Q: The target is an acylphosphatase from Planctomycetota: MSETHPQSECQRVVVFYAGTVQGVGFRATTKRIAKNHAVTGWVRNEDDGRVQLQTQGNTQAVDGFLGEIASTLAHRIETMTKQAAPVQQDESDFSIQRKLWMQKWSN

The starting nanobody, numbered sequentially along its chain, is: QVQLQESGGGLVQAGGSLRLSCAASGSISSFLALGWYRQAPGKQRELVAVIFEGRPHYADSVKGRFTISRDNAKNTVYLQMDSLRPEDTAVYYCNAETRDEYGEDYWGQGTQVTVSS

This is the structural model for those sequences.
């Protein structure tokens, strides 16, 4: 549960998955896989039918995490894009997030 | 697995009305969110209207013209579209999201709405 990442070695990536990725347990599987790697972040279904993953950790942890996602969910993923993002302070877990409009309209 | 099937799309003149229906294969009373999205050619899919936590919400572009509703006995969600404009032309998709912590999304196949001037 508790993981320590040296700040100077940490990287964050934003990943989008397209394909048969919603309604199939993609986010639950991603969260389960995250337990095997020293990463933090979140995974969310997007309005356009894609899944967005944001995750951070050292390079080996992030690469290992993304690799296990790719191998486990290969049949579901038609395309994947990845780009770098600024590291987030105070992120300590990996979670599933709901869509942005739902967050906006929650009481 | 819940299956969603849209119907009611078609060609209509500007100023006209259409009512879309989305039939679910299971009970809709248990979902956290039930709604309609649309995708116009060359644009990203966008939220149109949703019933979330029992309350309707609308995109600004459709407020006052569209009304979302549901009939739990028929397991059906409706979108009443009045005062239609050419810019409402799109494929309309029904969506349902579950209450569990994973928030599974189910999508229909879509129904075309074309508004002619």
């Amino acid at each position: 549960m508790s993981e320590t990442h040296p700040q100077s070695e940490c990287q964050r990536v934003v990943v989008f998955y397209a394909g048969t990725v919603q309604g199939v347990g993609f986010r639950a599987t991603t969260k389960r896989i995250a337990k095997n790697h020293a990463v933090t972040g979140w995974v969310r279904n997007e309005d356009d039918g894609r899944v967005q993953l944001q995750t951070q950790g050292n390079t080996q942890a992030v690469d290992g995490f993304l690799g296990e996602i790719a191998s486990t969910l290969a049949h579901r993923i038609e395309t994947m894009t990845k780009q770098a993002a600024p590291v987030q302070q105070d992120e300590s877990d990996f979670s599933i997030q709901r869509k942005l409009w739902m967050q906006k309209w929650s009481n | 697995q819940v299956q969603l099937q849209e119907s009611g799309g078609g060609l209509v003149q500007a100023g006209g009305s259409l009512r879309l229906s989305c039939a679910a294969s299971g009970s809709i009373s248990s979902f956290l969110a039930l709604g309609w999205y649309r995708q116009a050619p060359g644009k990203q899919r966008e939220l149109v209207a949703v019933i979330f936590e029992g309350r309707p919400h609308y995109a600004d572009s459709v407020k006052g013209r569209f009304t979302i509703s549901r009939d739990n006995a028929k397991n059906t969600v409706y979108l009443q579209m009045d005062s239609l404009r050419p810019e409402d032309t799109a494929v309309y998709y029904c969506n349902a999201e579950t209450r569990d912590e994973y928030g599974e999304d189910y999508w229909g196949q879509g129904t075309q709405v074309t508004v002619s001037s």

All structures and binding effects here are computed, not measured, and may be mistaken.

The first mutant combines V50I, T98D and G103W. In CDR2, V50 packs against target W101 and W105; in CDR3, the T98 and G103 backbones hydrogen-bond to target R98 and R27, respectively. What happens?

A: The combination is computed to be unfavorable. I50 and W103 keep those contacts, but D98 loses its bond, perhaps because the loop shifts.

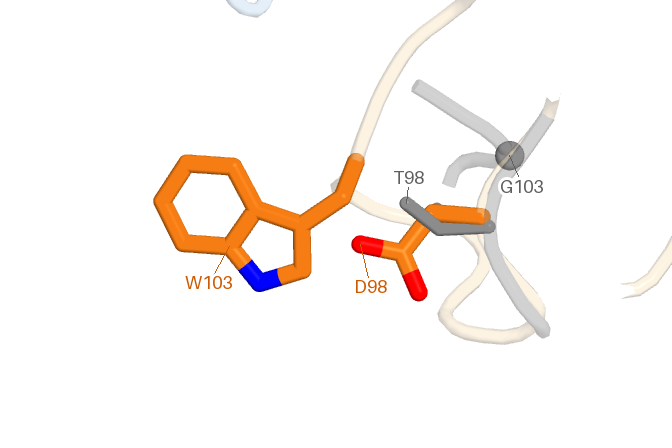
G103W and T98D, with the old binder overlaid on the new pose; close-ups show old side chains gray, new ones orange and any nearby target residues blue. Here and below, any dashes link polar atoms that lie close in one sampled model; a bond that most other predictions lack is treated as absent in the text.

Q: What about L32F, F52D and D105P? L32 in CDR1 touches target R98 and M102, and F52 target W101, M102 and W105. D105 contacts target N45, pairs with K99 and bonds backbone to backbone with G23.

A: This is computed to be strongly unfavorable, with no reliable pose. Aspartate plausibly suits the nonpolar patch poorly, and proline lacks a backbone NH to donate.

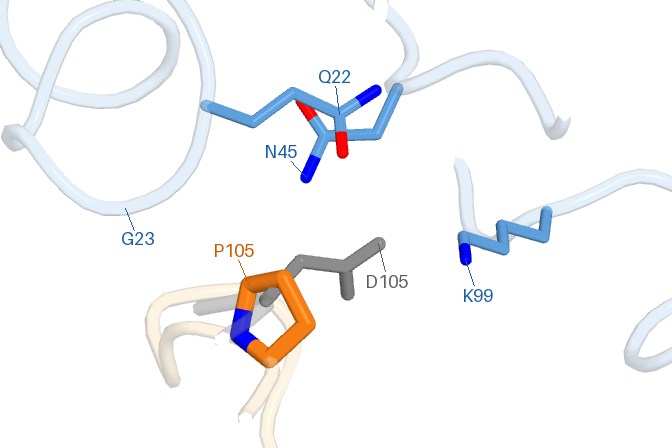
D105P with target Q22, G23, N45 and K99.

Q: Next come E101K, Y102W and Y106F in CDR3. E101 grazes target I96 and Y106 target G23, while Y102 packs against target A28 and I96, its backbone bonding to R27.

A: The computed effect is neutral. K101 and F106 stay peripheral and W102 keeps only A28, suggesting that the other Y102 contacts are dispensable.

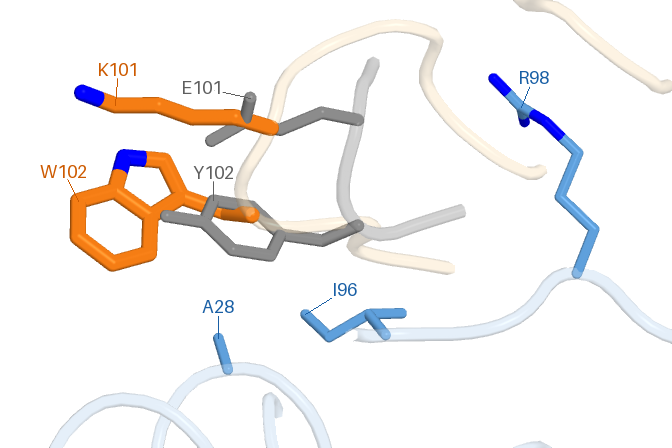
Y102W and E101K with target A28, I96 and R98.

Q: And V50P, N95Q and Y102F? V50 lies against the target tryptophans, N95 brushes target K99, and Y102 meets target R27, A28 and I96.

A: Again the mutant is computed to be neutral, so the start remains the reference. P50 preserves the nonpolar packing, Q95 stays marginal, and F102 retains only target A28.

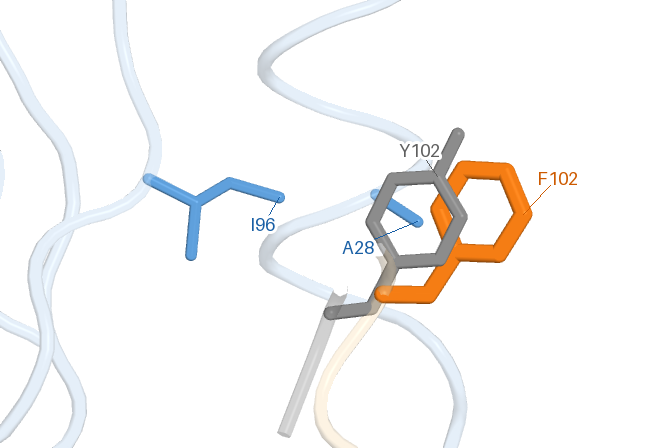
Y102F with target A28 and I96.

Q: How do Y102L, G103Y and E104D fare? The Y102 and G103 backbones bond to target R27, while E104 only skims target G23, V24, G25 and R27.

A: They are computed to be favorable, and become the reference. L102 and Y103 make only light contact, but D104 hydrogen-bonds to the target's G23, V24 and G25 backbone and to N45, and forms a salt bridge with R27. The shorter side chain probably seats its carboxylate among the loop's NH groups, though its contribution is not isolated.

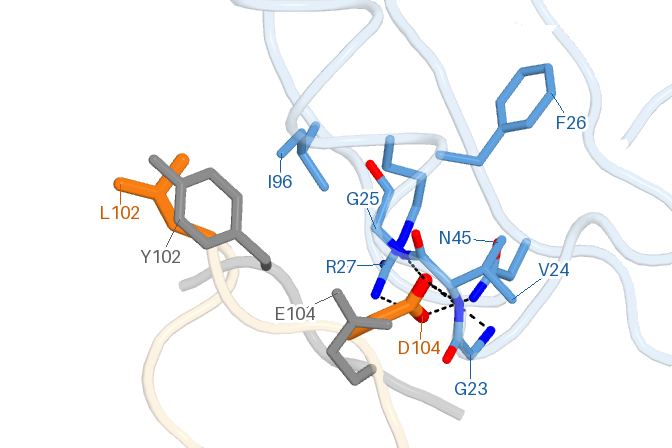
E104D and Y102L with target G23–R27, N45 and I96.

Q: D100 hardly touches target R98. What does D100V do?

A: Alone, it is computed to be unfavorable. V100 makes no lasting contact, and binder E97 and T98 lose their bonds to target R98. Aspartate may support the loop's shape or complement the nearby positive charge.

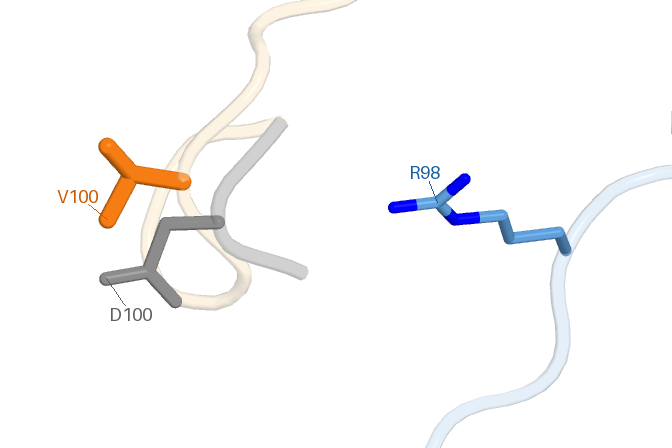
D100V with target R98.

Q: Consider E53G, L102Y and D104E. E53 in CDR2 bonds to the target N107 backbone, L102 brushes target A28, K31 and I96, and D104 grips the target's glycine-rich loop.

A: Together they are computed to be unfavorable. G53 loses contact and Y102 regains target R27 and A28. E104 keeps only a bond to target G25, so its extra length probably fits poorly.

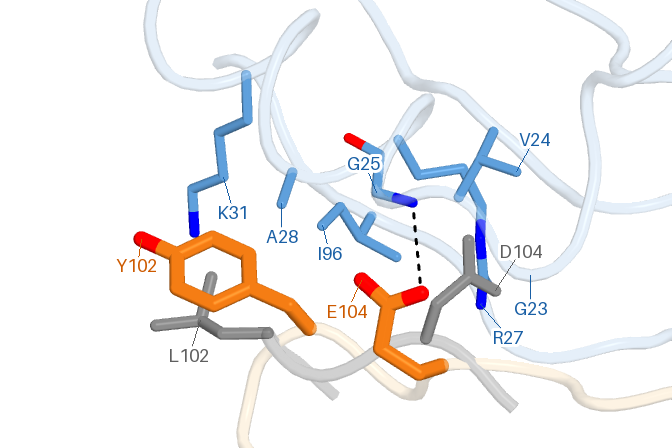
D104E and L102Y with target G23–G25, R27, A28, K31 and I96.

Q: Suppose D104E comes with F52Y and H57Y. D104 holds that loop, F52 covers target W101, M102 and W105, and H57 rests on target W105.

A: The computed result is strongly unfavorable. Both tyrosines keep their packing, and Y52 adds bonds to target R98 and the M102 backbone. However, E104 loses target R27 and N45, and binder E97 and T98 release target R98, which may outweigh those gains.

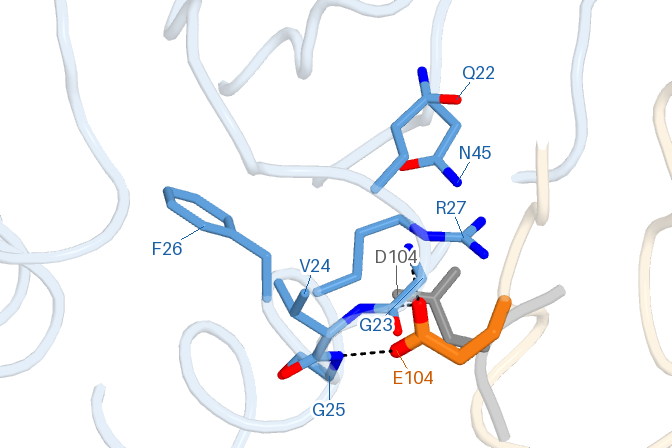
D104E with target Q22–R27 and N45.

Q: What of V50E alone, where valine contacts target W101 and W105?

A: It is computed to be highly unfavorable, leaving no dependable pose. Isoleucine and proline both preserve this packing, so burying a charge is the likely problem.

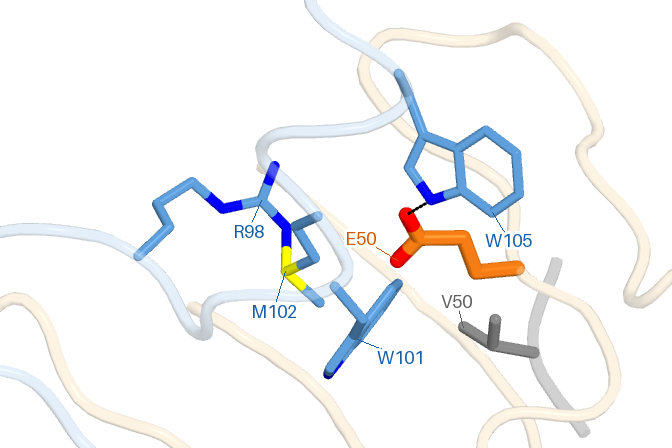
V50E with target R98, W101, M102 and W105.

Q: Now take A33G, T98G and R99A. A33 in CDR1 touches target W101, and the T98 and R99 backbones bond to target R98.

A: This set is computed to be very unfavorable. G33 loses target W101, and both backbone bonds vanish. Removing side chains may leave a gap and loosen CDR3.

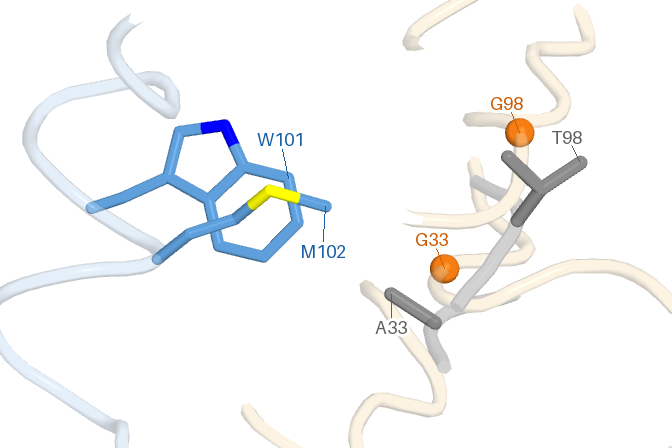
A33G and T98G with target W101 and M102.

Q: And T98H by itself, at a residue whose backbone bonds to target R98?

A: That substitution is computed to be favorable and joins the reference. H98 keeps the bond, and framework Y37 gains one to target D47. The contacts offer no direct explanation for histidine's advantage.

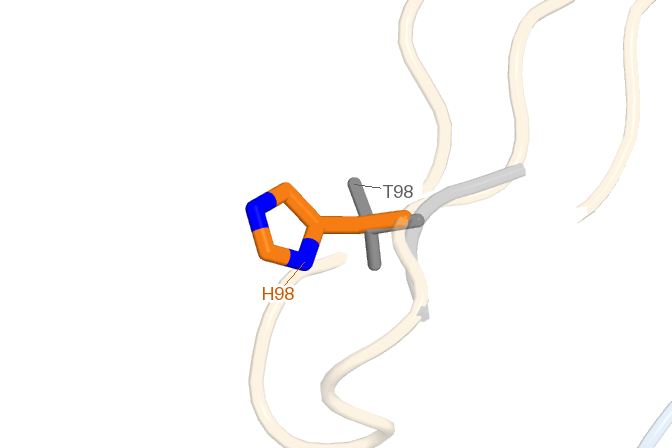
T98H, with no target residue close enough to draw.

Q: What about E53K, L102Y and D104E? E53 bonds to target N107, L102 grazes target A28 and I96, and D104 engages target G23 through R27 and N45.

A: The mutant is computed to be unfavorable. K53 bonds to the target S106 backbone and Y102 to target K31. E104 retains target R27 but loses N45 and most loop bonds, again suggesting a poorer fit.

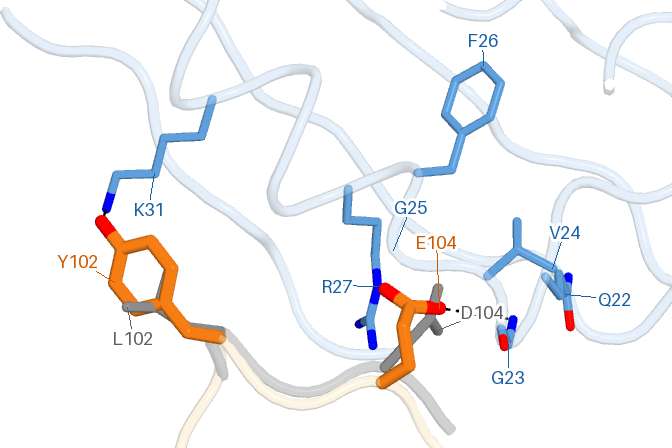
D104E and L102Y with target Q22–R27 and K31.

Q: Then E53G, H98G and D104E, at residues bonding to target N107, R98 and the glycine-rich loop, respectively?

A: Their computed effect is markedly unfavorable. Neither glycine holds a contact, E104 merely skims the loop, and binder R99 releases target R98. CDR3 appears to lose its anchoring at both sites.

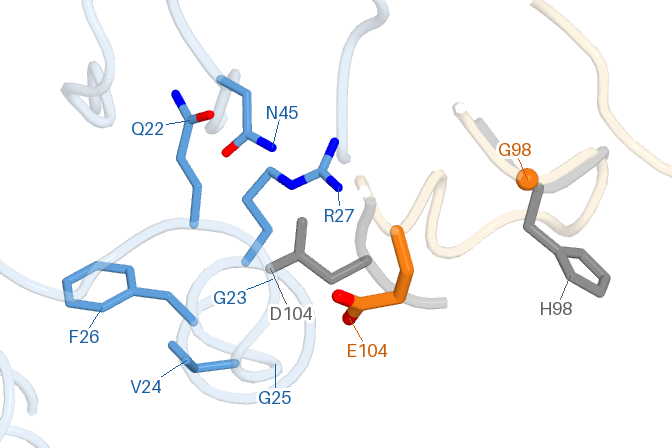
D104E and H98G with target Q22–R27 and N45.

Q: How about L34M, E53G and N95S? L34 in CDR1 has no stable target contact, E53 bonds to target N107, and N95 brushes target K99.

A: This combination is computed to be favorable and becomes the reference. None of the new residues holds a target contact, so the gain is unexplained, but the bonds to target N107 seem expendable.

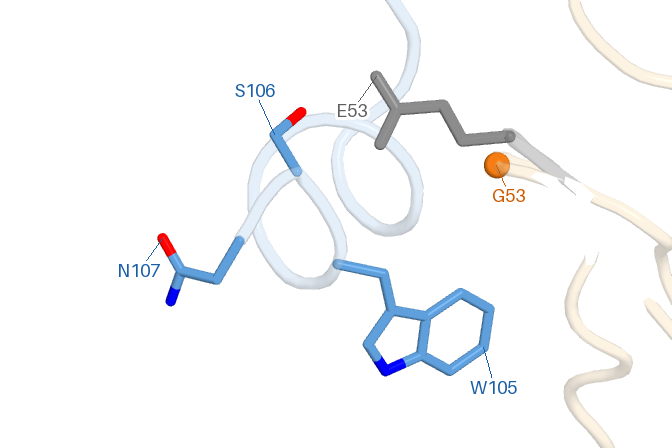
E53G with target W105, S106 and N107.

Q: And F52K, Y103W and D104E? F52 packs against target W101, M102, W105 and S106, the Y103 backbone bonds to target R27, and D104 holds the loop.

A: These are computed to be strongly unfavorable. W103 keeps its bond, but K52 retains only target W105, and E104 loses target R27 and N45. Both nonpolar packing and the polar anchor probably suffer.

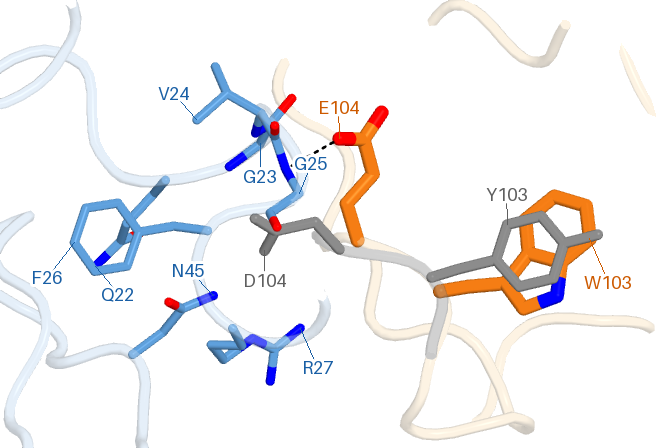
D104E and Y103W with target Q22–R27 and N45.

Q: What about H98D, R99Q and D100W? The H98 and R99 backbones bond to target R98, which D100 just touches.

A: The outcome is computed to be very unfavorable. Q99 keeps its bond, but D98 loses its own, W100 finds no lasting partner, and binder E97 loses its salt bridge to target R98. A rearranged CDR3 could explain this.

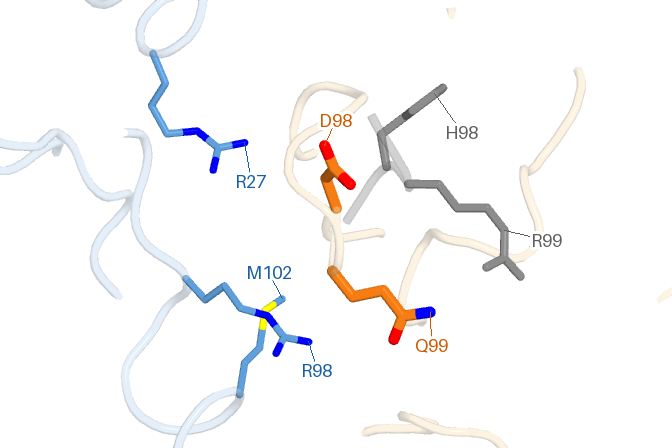
R99Q and H98D with target R27, R98 and M102, the old binder overlaid on the new pose.

Q: Which design is best overall?

A: The reference carrying L34M, E53G, N95S, T98H, Y102L, G103Y and E104D is computed to be far more favorable than the start: QVQLQESGGGLVQAGGSLRLSCAASGSISSFLAMGWYRQAPGKQRELVAVIFGGRPHYADSVKGRFTISRDNAKNTVYLQMDSLRPEDTAVYYCSAEHRDELYDDYWGQGTQVTVSS

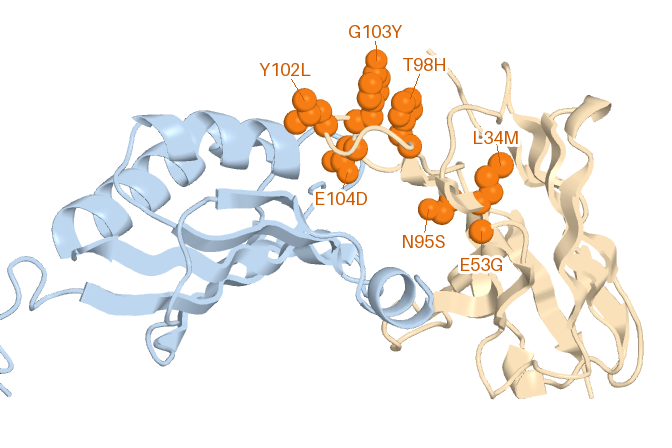
The final complex, target pale blue and binder pale orange, with substituted side chains as orange spheres.

Q: What does this target want from a binder?

A: The predictions favor nonpolar side chains against the target's helical W101, M102 and W105, supplied by binder L32, A33, L47, V50 and F52. They also favor a short carboxylate, D104, in the target's G23–F26 loop beside R27 and N45.

Binder E97 and D105 pair with the target's basic residues, while the H98 and R99 backbones hold target R98, apparently helped by D100. Framework Y37, Q44 and R45 contact target D47 or D48. Binder position 102 tolerates several bulky side chains.

The predictions argue against charge at binder position 50 and valine at 100. They also disfavor charge at 52, glycine or aspartate at 98, and returning to glutamate at 104, although those substitutions appear only alongside others.